Client: The target is a DUF3499 family protein from Actinomycetota.

Target sequence: MAPNCYRCGKTASAWMAIDYQNRRVWLWDINITAPHEVLSALCRHHADHLAPPIKWTLFDRRNVTEMFQSDKESGAA

Starting nanobody sequence: QVQLVETGGGLVQAGGSLRLSCAASGNISSILIDGWFRQAPGKQRELVAAIASSGRTSYADSVKGRFTISRDNTKGSVYLQMNSLKPEDTAVYYCAAWRVTESGTLTAYWGRGTQVTVSS

Modelled complex:
Amino acid sequence: MAPNCYRCGKTASAWMAIDYQNRRVWLWDINITAPHEVLSALCRHHADHLAPPIKWTLFDRRNVTEMFQSDKESGAA
Amino acid sequence: QVQLVETGGGLVQAGGSLRLSCAASGNISSILIDGWFRQAPGKQRELVAAIASSGRTSYADSVKGRFTISRDNTKGSVYLQMNSLKPEDTAVYYCAAWRVTESGTLTAYWGRGTQVTVSS
Repeated sequence: MAPNCYRCGKTASAWMAIDYQNRRVWLWDINITAPHEVLSALCRHHADHLAPPIKWTLFDRRNVTEMFQSDKESGAA
Repeated sequence: QVQLVETGGGLVQAGGSLRLSCAASGNISSILIDGWFRQAPGKQRELVAAIASSGRTSYADSVKGRFTISRDNTKGSVYLQMNSLKPEDTAVYYCAAWRVTESGTLTAYWGRGTQVTVSS
């Protein structure tokens, strides 16, 4: 069963993580391999309109193609 | 690079308690999710508890109300308080951490595991 957006209850399409130490907000597509139950689920609308706090950076990694991405994943080694 | 070392496993009678600790070293500043997994002989490894850097937690149904995950964000240490232990909790327990790389990839790091044995 697909998760629901924590803001509106519609079907989620993204996971959001907050890195307070580095003041970064991350977005990924729903299909990550981590324990995503502890992340915030967002629908497309709320993910598309996410605004990080002042002096924070949003890293939107939804729809990233893995083409030519053989050595970027250090943990795979 | 992250290295994880579990401590606190052992033999305990049913109804007892244990506290597992996971010490993390290396580049721990970008760890976004920590977790405890367990694997009993002949069974698949299963998530026991997870905690995000935000403090949000999740637990397997079989351990809710008995186990508590916590994290010391300053040290990067992760703990699993296990109360009201049952023989079915017997397993090797592994700590794990998911670190985000600069490219946005979540990379998993695993400890070596610690044995927990609950006798009836």

Consultant: All structures and binding outcomes here are computed predictions, not measurements.

Client: The first variant is Trp98Leu + Thr107Ser, in the binder's CDR3. Trp98 rests against target Ala34 and Pro35, while Thr107 has no consistent contact. Is the prediction stronger binding, weaker binding or no change?

Consultant: Much weaker predicted binding, so the starting design remains the running best. No reliable binding pose emerges. Leucine may be too small to replace the indole against target Pro35, though neither change is tested alone.

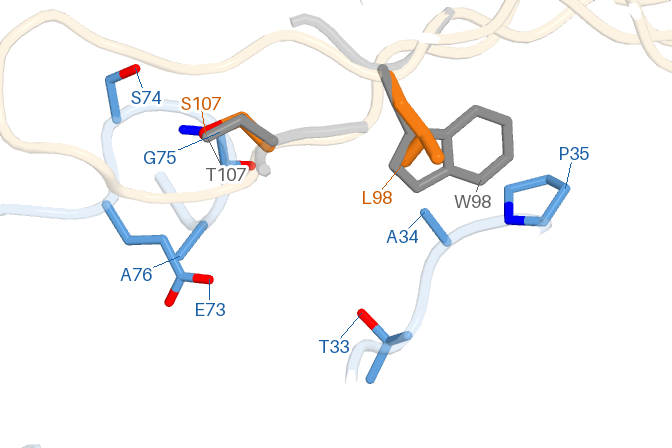
Trp98Leu + Thr107Ser is laid onto the earlier pose near target Ala34 and Pro35, with old side chains gray, new ones orange and target residues blue. Dashes in these pictures mark polar contacts in a single prediction; the discussion ignores those that don't recur across predictions.

Client: Binder Leu32, in CDR1, lies against target Asp19 and Trp28; Thr105, in CDR3, has no steady partner. Does Leu32Tyr + Thr105Trp improve the fit?

Consultant: No, predicted binding worsens greatly. Tyr32 holds no contact, and Trp105 only grazes target Trp28 and Arg61. The binder shifts, gaining contacts through its Ser30 and Ile31 but losing the hydrogen bonds from its Ser29 and Ser53. Tyrosine may be too bulky for the leucine's site.

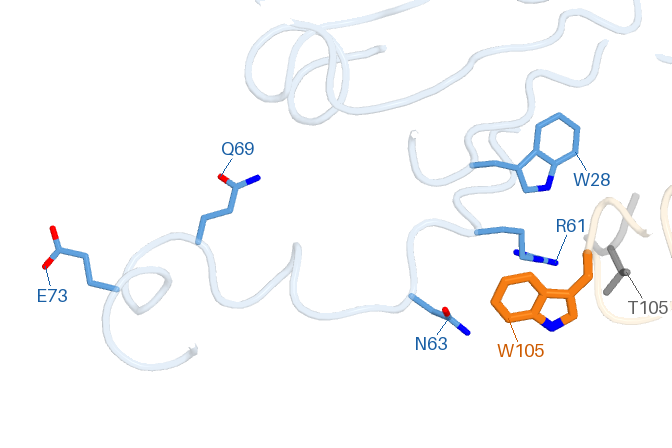
Thr105Trp is shown with target Trp28, Arg61 and Asn63.

Client: In CDR3, Val100 sits against target Trp26. Suppose Val100Leu were present: would the binder be poorer?

Consultant: Yes, it is predicted to be far poorer, with no dependable pose. Both side chains are hydrophobic, so shape is the likely problem: leucine reaches farther and may crowd the target's ring.

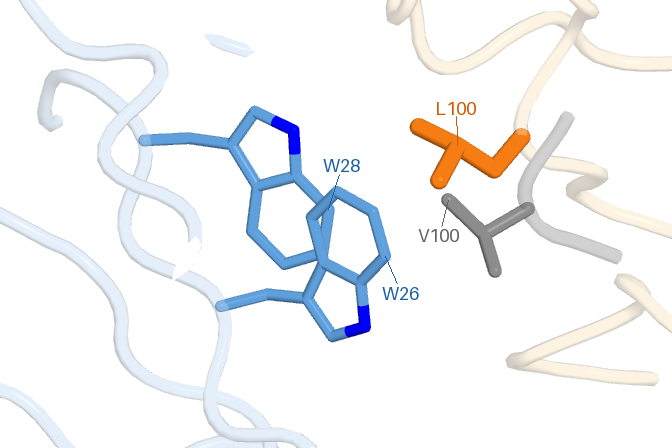
Val100Leu is shown with target Trp26 and Trp28.

Client: Binder Arg56, in CDR2, touches target Val38 and hydrogen-bonds to the backbone of target Leu39. Is it fair to say Arg56Lys outperforms the running best?

Consultant: No, predicted performance is on par, so arginine stays. Lysine keeps those contacts and also bonds to the backbone of target Glu37. Either long, positive donor seems able to serve these carbonyls.

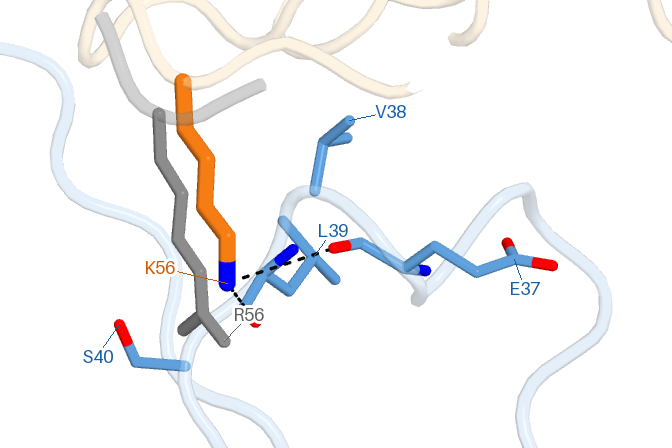
Arg56Lys is shown with target Glu37, Val38 and Leu39.

Client: Binder Ser30, in CDR1, brushes target Asp19 and Asn22, and the backbone of binder Gly104 hydrogen-bonds to target Trp28. Where does Ser30Val + Gly104Asn fall: stronger, weaker or unchanged?

Consultant: Far weaker, by prediction. Val30 meets target Asp19 and Trp26, while Asn104 meets target Phe59 and Arg61, bonding to the latter through its backbone. The pose moves, and binder Ser29 and Ser103 lose their backbone hydrogen bonds. That displacement may outweigh the gains, and either change could cause it.

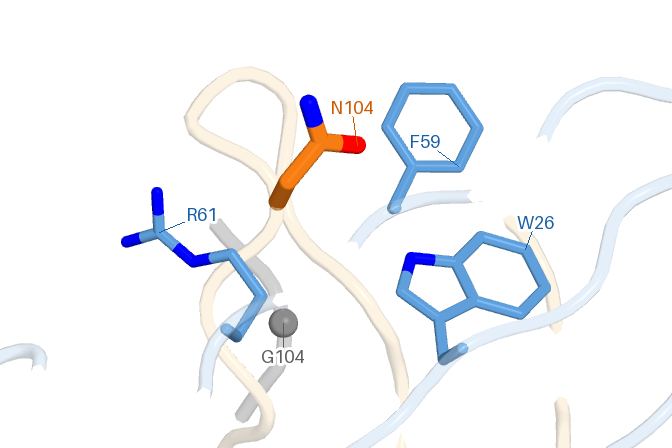
Gly104Asn is shown with target Trp26, Phe59 and Arg61.

Client: Binder Ser54, in CDR2, lightly touches target Ile18, Tyr20 and Val38; Tyr109, in CDR3, makes no lasting contact. Does Ser54Lys + Tyr109Glu improve complementarity?

Consultant: No, modelled binding worsens. Lys54 settles against target Tyr20, and binder Ala50 reaches target Pro35. These contacts do not explain the decline.

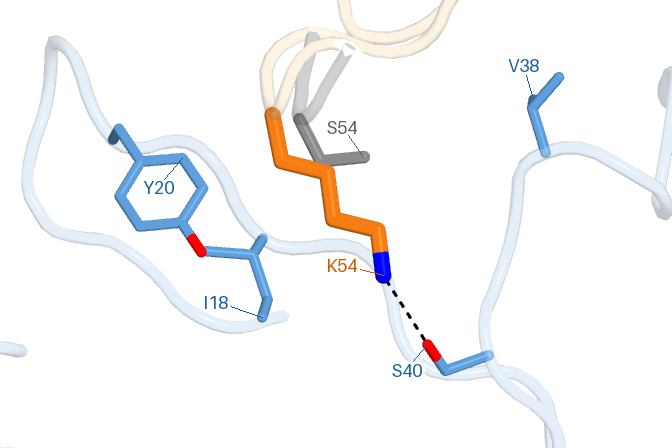
Ser54Lys is shown with target Ile18, Tyr20 and Val38.

Client: Still in the starting design, Arg56 contacts target Val38 and the Leu39 backbone, and binder Val100 contacts target Trp26. Would Arg56Leu + Val100Pro make a poorer binder?

Consultant: No, a better one is predicted, and it becomes the running best. Leu56 keeps target Val38 but gives up the hydrogen bond, Pro100 keeps target Trp26, and binder Ala50 gains target Pro35 and Val38. Proline may stiffen CDR3 while offering the indole a compact ring, but the credit cannot be divided.

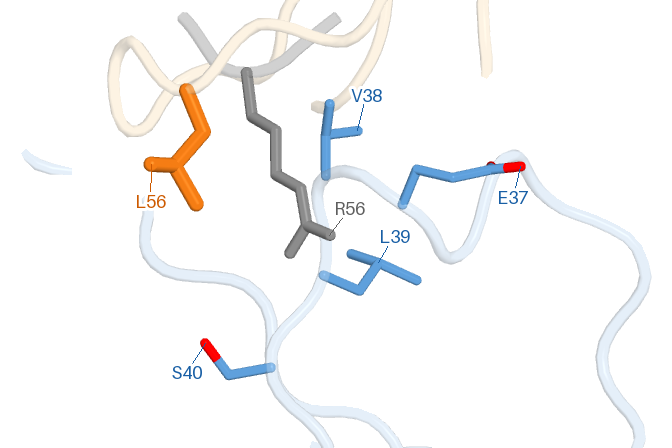
Arg56Leu is shown with target Glu37, Val38 and Leu39.

Client: In CDR2, Ser53 hydrogen-bonds to the target's Ile18 backbone and Leu56 touches target Val38; CDR3's Ala108 has no regular partner. Does Ser53Thr + Leu56Arg + Ala108Val outperform the running best?

Consultant: It does in the predictions, and all three changes carry forward. Thr53 keeps the bond and adds packing against target Asp19, plausibly through its methyl group. The restored Arg56 touches target Val38 and bonds to target Ser40 and the Glu37 and Leu39 backbones. Val108 has no steady contact. The CDR2 gains may outweigh losses elsewhere, including binder Gly104's bond to target Trp28.

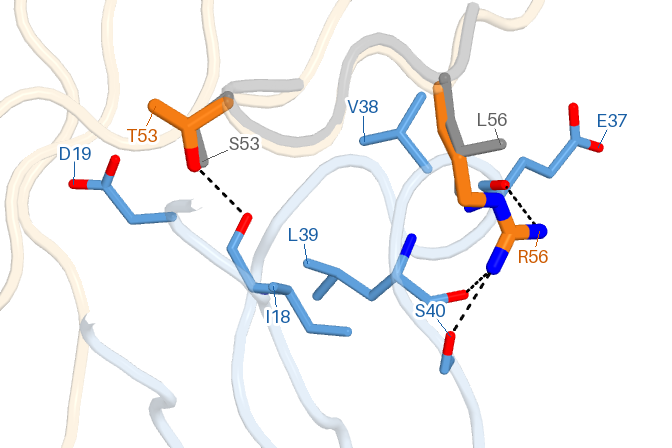
Leu56Arg and Ser53Thr are shown with target Ile18, Asp19 and Glu37 through Ser40.

Client: Binder Thr53 now engages target Ile18 and Asp19, and Pro100 leans on target Trp26. How would you sort Thr53Ser + Pro100Leu: stronger, weaker or no change?

Consultant: Much weaker in the model, which cannot place the binder reliably. Leucine is the likelier cause, since Val100Leu alone has the same effect, whereas earlier designs dock with Ser53.

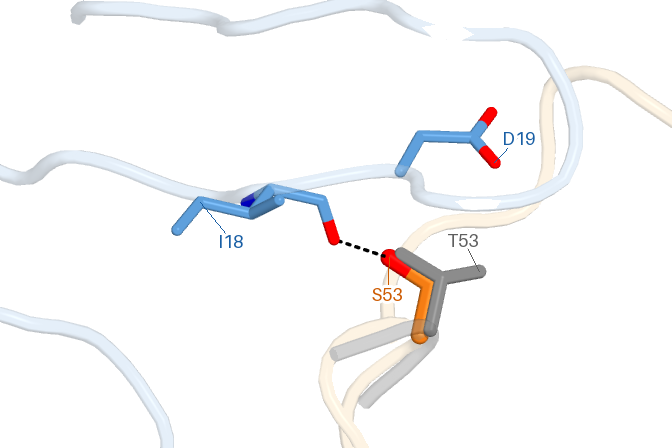
Thr53Ser is shown with target Ile18 and Asp19.

Client: Binder Pro100 touches target Trp26, while Gly104 now only skims target Trp28, Ile32, Arg61 and Val64. Does Pro100Val + Gly104Gln give a better-matched interface?

Consultant: No, computed binding worsens sharply. Val100 contacts target Trp26 and Trp28; Gln104 hydrogen-bonds to both and lies against target Phe59 and Arg61. But the binder moves, and its Thr53 loses target Asp19 while its Ser54 loses a backbone bond to target Ile18. The CDR3 gains may come at CDR2's expense.

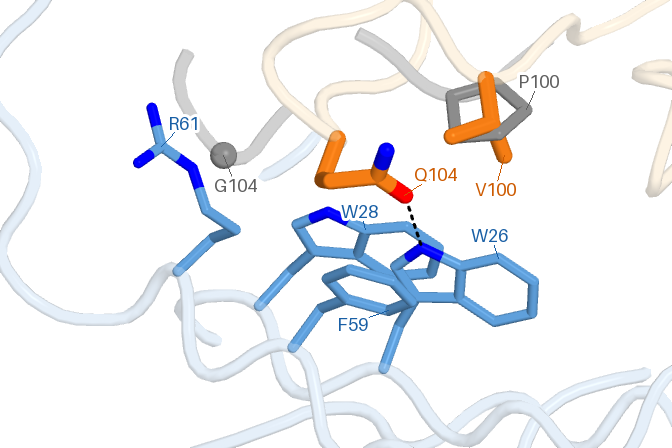
Pro100Val + Gly104Gln is shown with target Trp26, Trp28, Phe59 and Arg61, the old binder laid onto the new pose.

Client: Suppose Gly104Asn alone replaced that glycine and its glancing contacts. Would the binder be poorer?

Consultant: No, it is predicted to be better, and becomes the running best. Asn104 hydrogen-bonds to the side chain and backbone of target Asp29, rests against that residue and target Arg61, and pairs backbones with target Val64. Binder Thr101 gains a backbone bond to target Arg61. A short amide seems to suit this polar site. The same change fares badly alongside Ser30Val in the starting design, so its value apparently depends on the surrounding sequence.

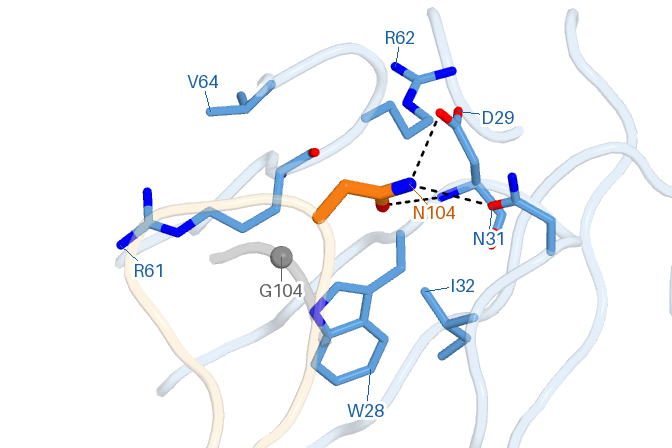
Gly104Asn is shown with target Asp29, Arg61 and Val64.

Client: Binder Ser58, in CDR2, touches and hydrogen-bonds to target Glu37, and Thr101 has that bond to target Arg61. Is it correct that Ser58Arg + Thr101Ser beats the running best?

Consultant: No, it is predicted to underperform. Arg58 touches target Glu37 without the hydrogen bond, despite their opposite charges, and Ser101 scarcely reaches target Arg61. Binder Thr53, Ser54 and Arg56 also lose contacts, suggesting that the larger side chain unsettles CDR2, though Thr101Ser may contribute.

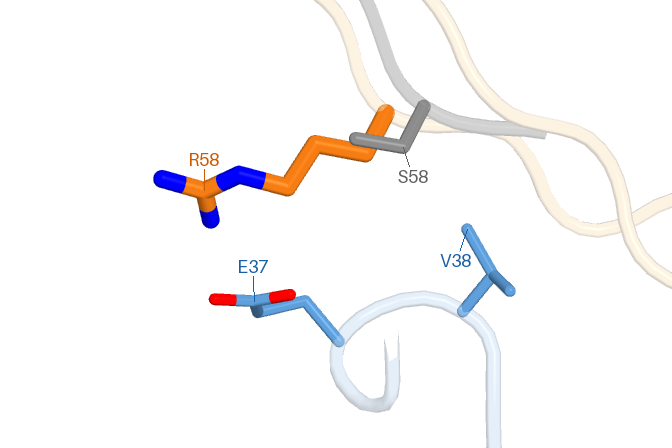
Ser58Arg is shown with target Glu37 and Val38.

Client: Binder Ile33, in CDR1, nestles against target Pro35, Val38 and Leu39. Is Ile33Tyr stronger, weaker or the same?

Consultant: Predicted binding is far weaker. Tyr33 keeps those partners and adds target Ala17, but binder Thr53 loses target Ile18 and Asp19, and binder Ala50 loses target Pro35. The larger ring probably wedges part of CDR2 away.

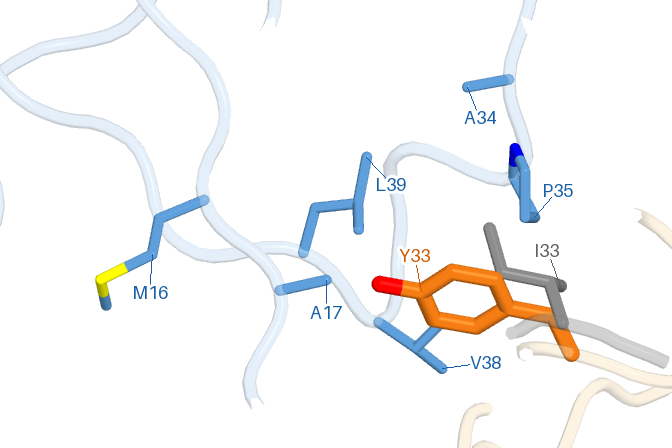
Ile33Tyr is shown with target Ala17, Pro35, Val38 and Leu39.

Client: Binder Asn104 engages target Asp29, Arg61 and Val64. Does Asn104Trp improve complementarity?

Consultant: No, expected binding falls steeply. The pose changes, and Trp104 lands elsewhere, against target Arg7, His46 and His49, with a backbone bond to target Ala51. Binder Thr53 and Ser54 lose contacts too. The indole probably neither fits the asparagine's site nor replaces its hydrogen bonds.

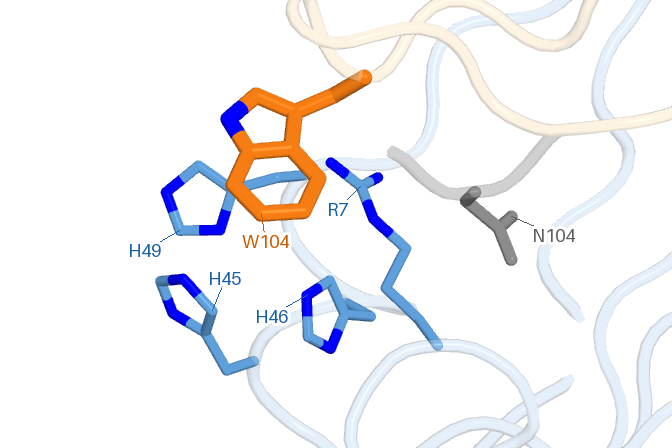
Asn104Trp is shown with target Arg7, His46 and His49, the old binder laid onto the new pose.

Client: The backbone of Ser29, in CDR1, bonds to target Asn22; binder Pro100 meets target Trp26, and binder Asn104 holds target Asp29, Arg61 and Val64. With Ser29Tyr + Pro100Asp + Asn104Ala, would binding be poorer?

Consultant: Yes, far poorer by prediction, and no trustworthy pose is found. Aspartate puts a negative charge beside an aromatic face, and alanine removes the amide. Both are plausible costs, but neither can be separated from Ser29Tyr.

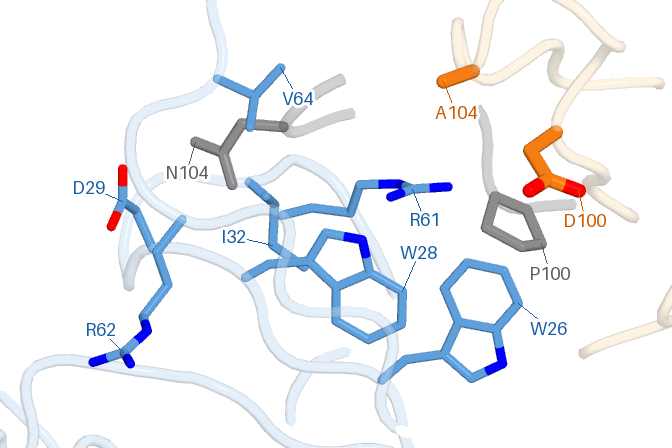
Asn104Ala and Pro100Asp are laid onto the earlier pose near target Trp26, Asp29, Arg61 and Val64.

Client: Binder Leu32 lies against target Asp19, Trp26 and Trp28. Would you say Leu32Trp outperforms the running best?

Consultant: No, it is predicted to underperform by a wide margin, without a credible pose. Together with the variant containing Leu32Tyr, this suggests there is little room for an aromatic ring beside the target's tryptophans.

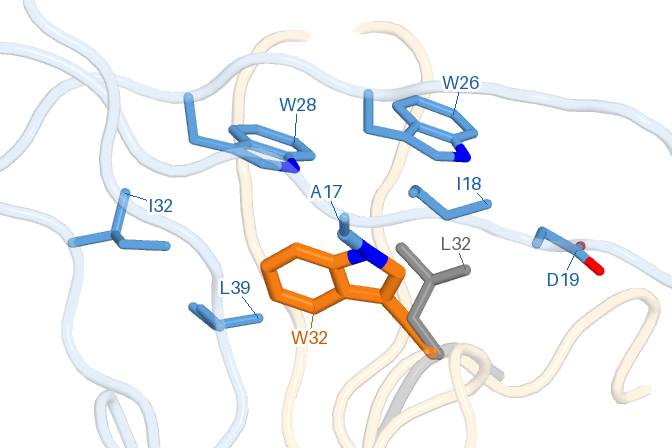
Leu32Trp is shown with target Asp19, Trp26 and Trp28.

Client: Which design is best overall?

Consultant: The one carrying Ser53Thr + Val100Pro + Gly104Asn + Ala108Val. Its predicted binding is far better than the starting design's, and its interface is modelled with confidence.

Final sequence: QVQLVETGGGLVQAGGSLRLSCAASGNISSILIDGWFRQAPGKQRELVAAIATSGRTSYADSVKGRFTISRDNTKGSVYLQMNSLKPEDTAVYYCAAWRPTESNTLTVYWGRGTQVTVSS

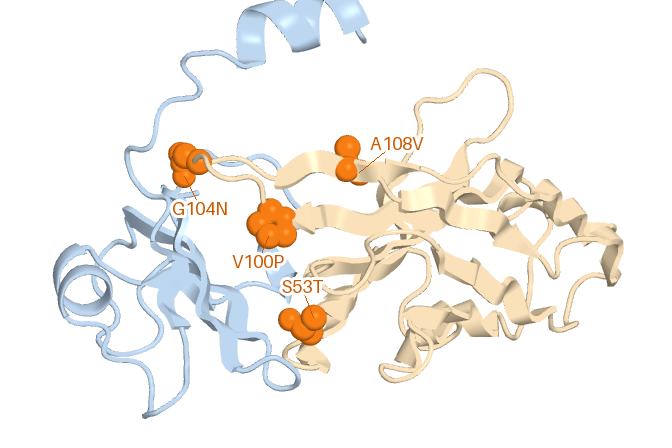
The final complex shows the target in pale blue and the binder in pale orange, with side chains that differ from the start as orange spheres.

Client: What does this target want from a binder?

Consultant: The predictions favor modestly sized hydrophobic side chains at the center: binder Leu32 against target Trp26 and Trp28, binder Ile33 against target Pro35, Val38 and Leu39, and binder Pro100 against target Trp26. Binder Trp98, over target Ala34 and Pro35, also appears worth keeping.

Around these, they favor hydrogen bonds, often to the target's backbone. That means a small hydroxyl side chain at binder position 53 for target Ile18, serine at 58 for target Glu37, and, in this background, asparagine at 104 for target Asp29. Binder position 56 is more forgiving: arginine and lysine both reach the target's Glu37 and Leu39 backbones, and leucine appears in an improved variant. Binder Val108 has no demonstrated role.

The predictions argue against aromatics at binder positions 32 and 33, leucine or probably aspartate at 100, and tryptophan at 104. They also disfavor gaining new contacts at the price of shifting the pose or loosening CDR2's hold on target Ile18 and Asp19.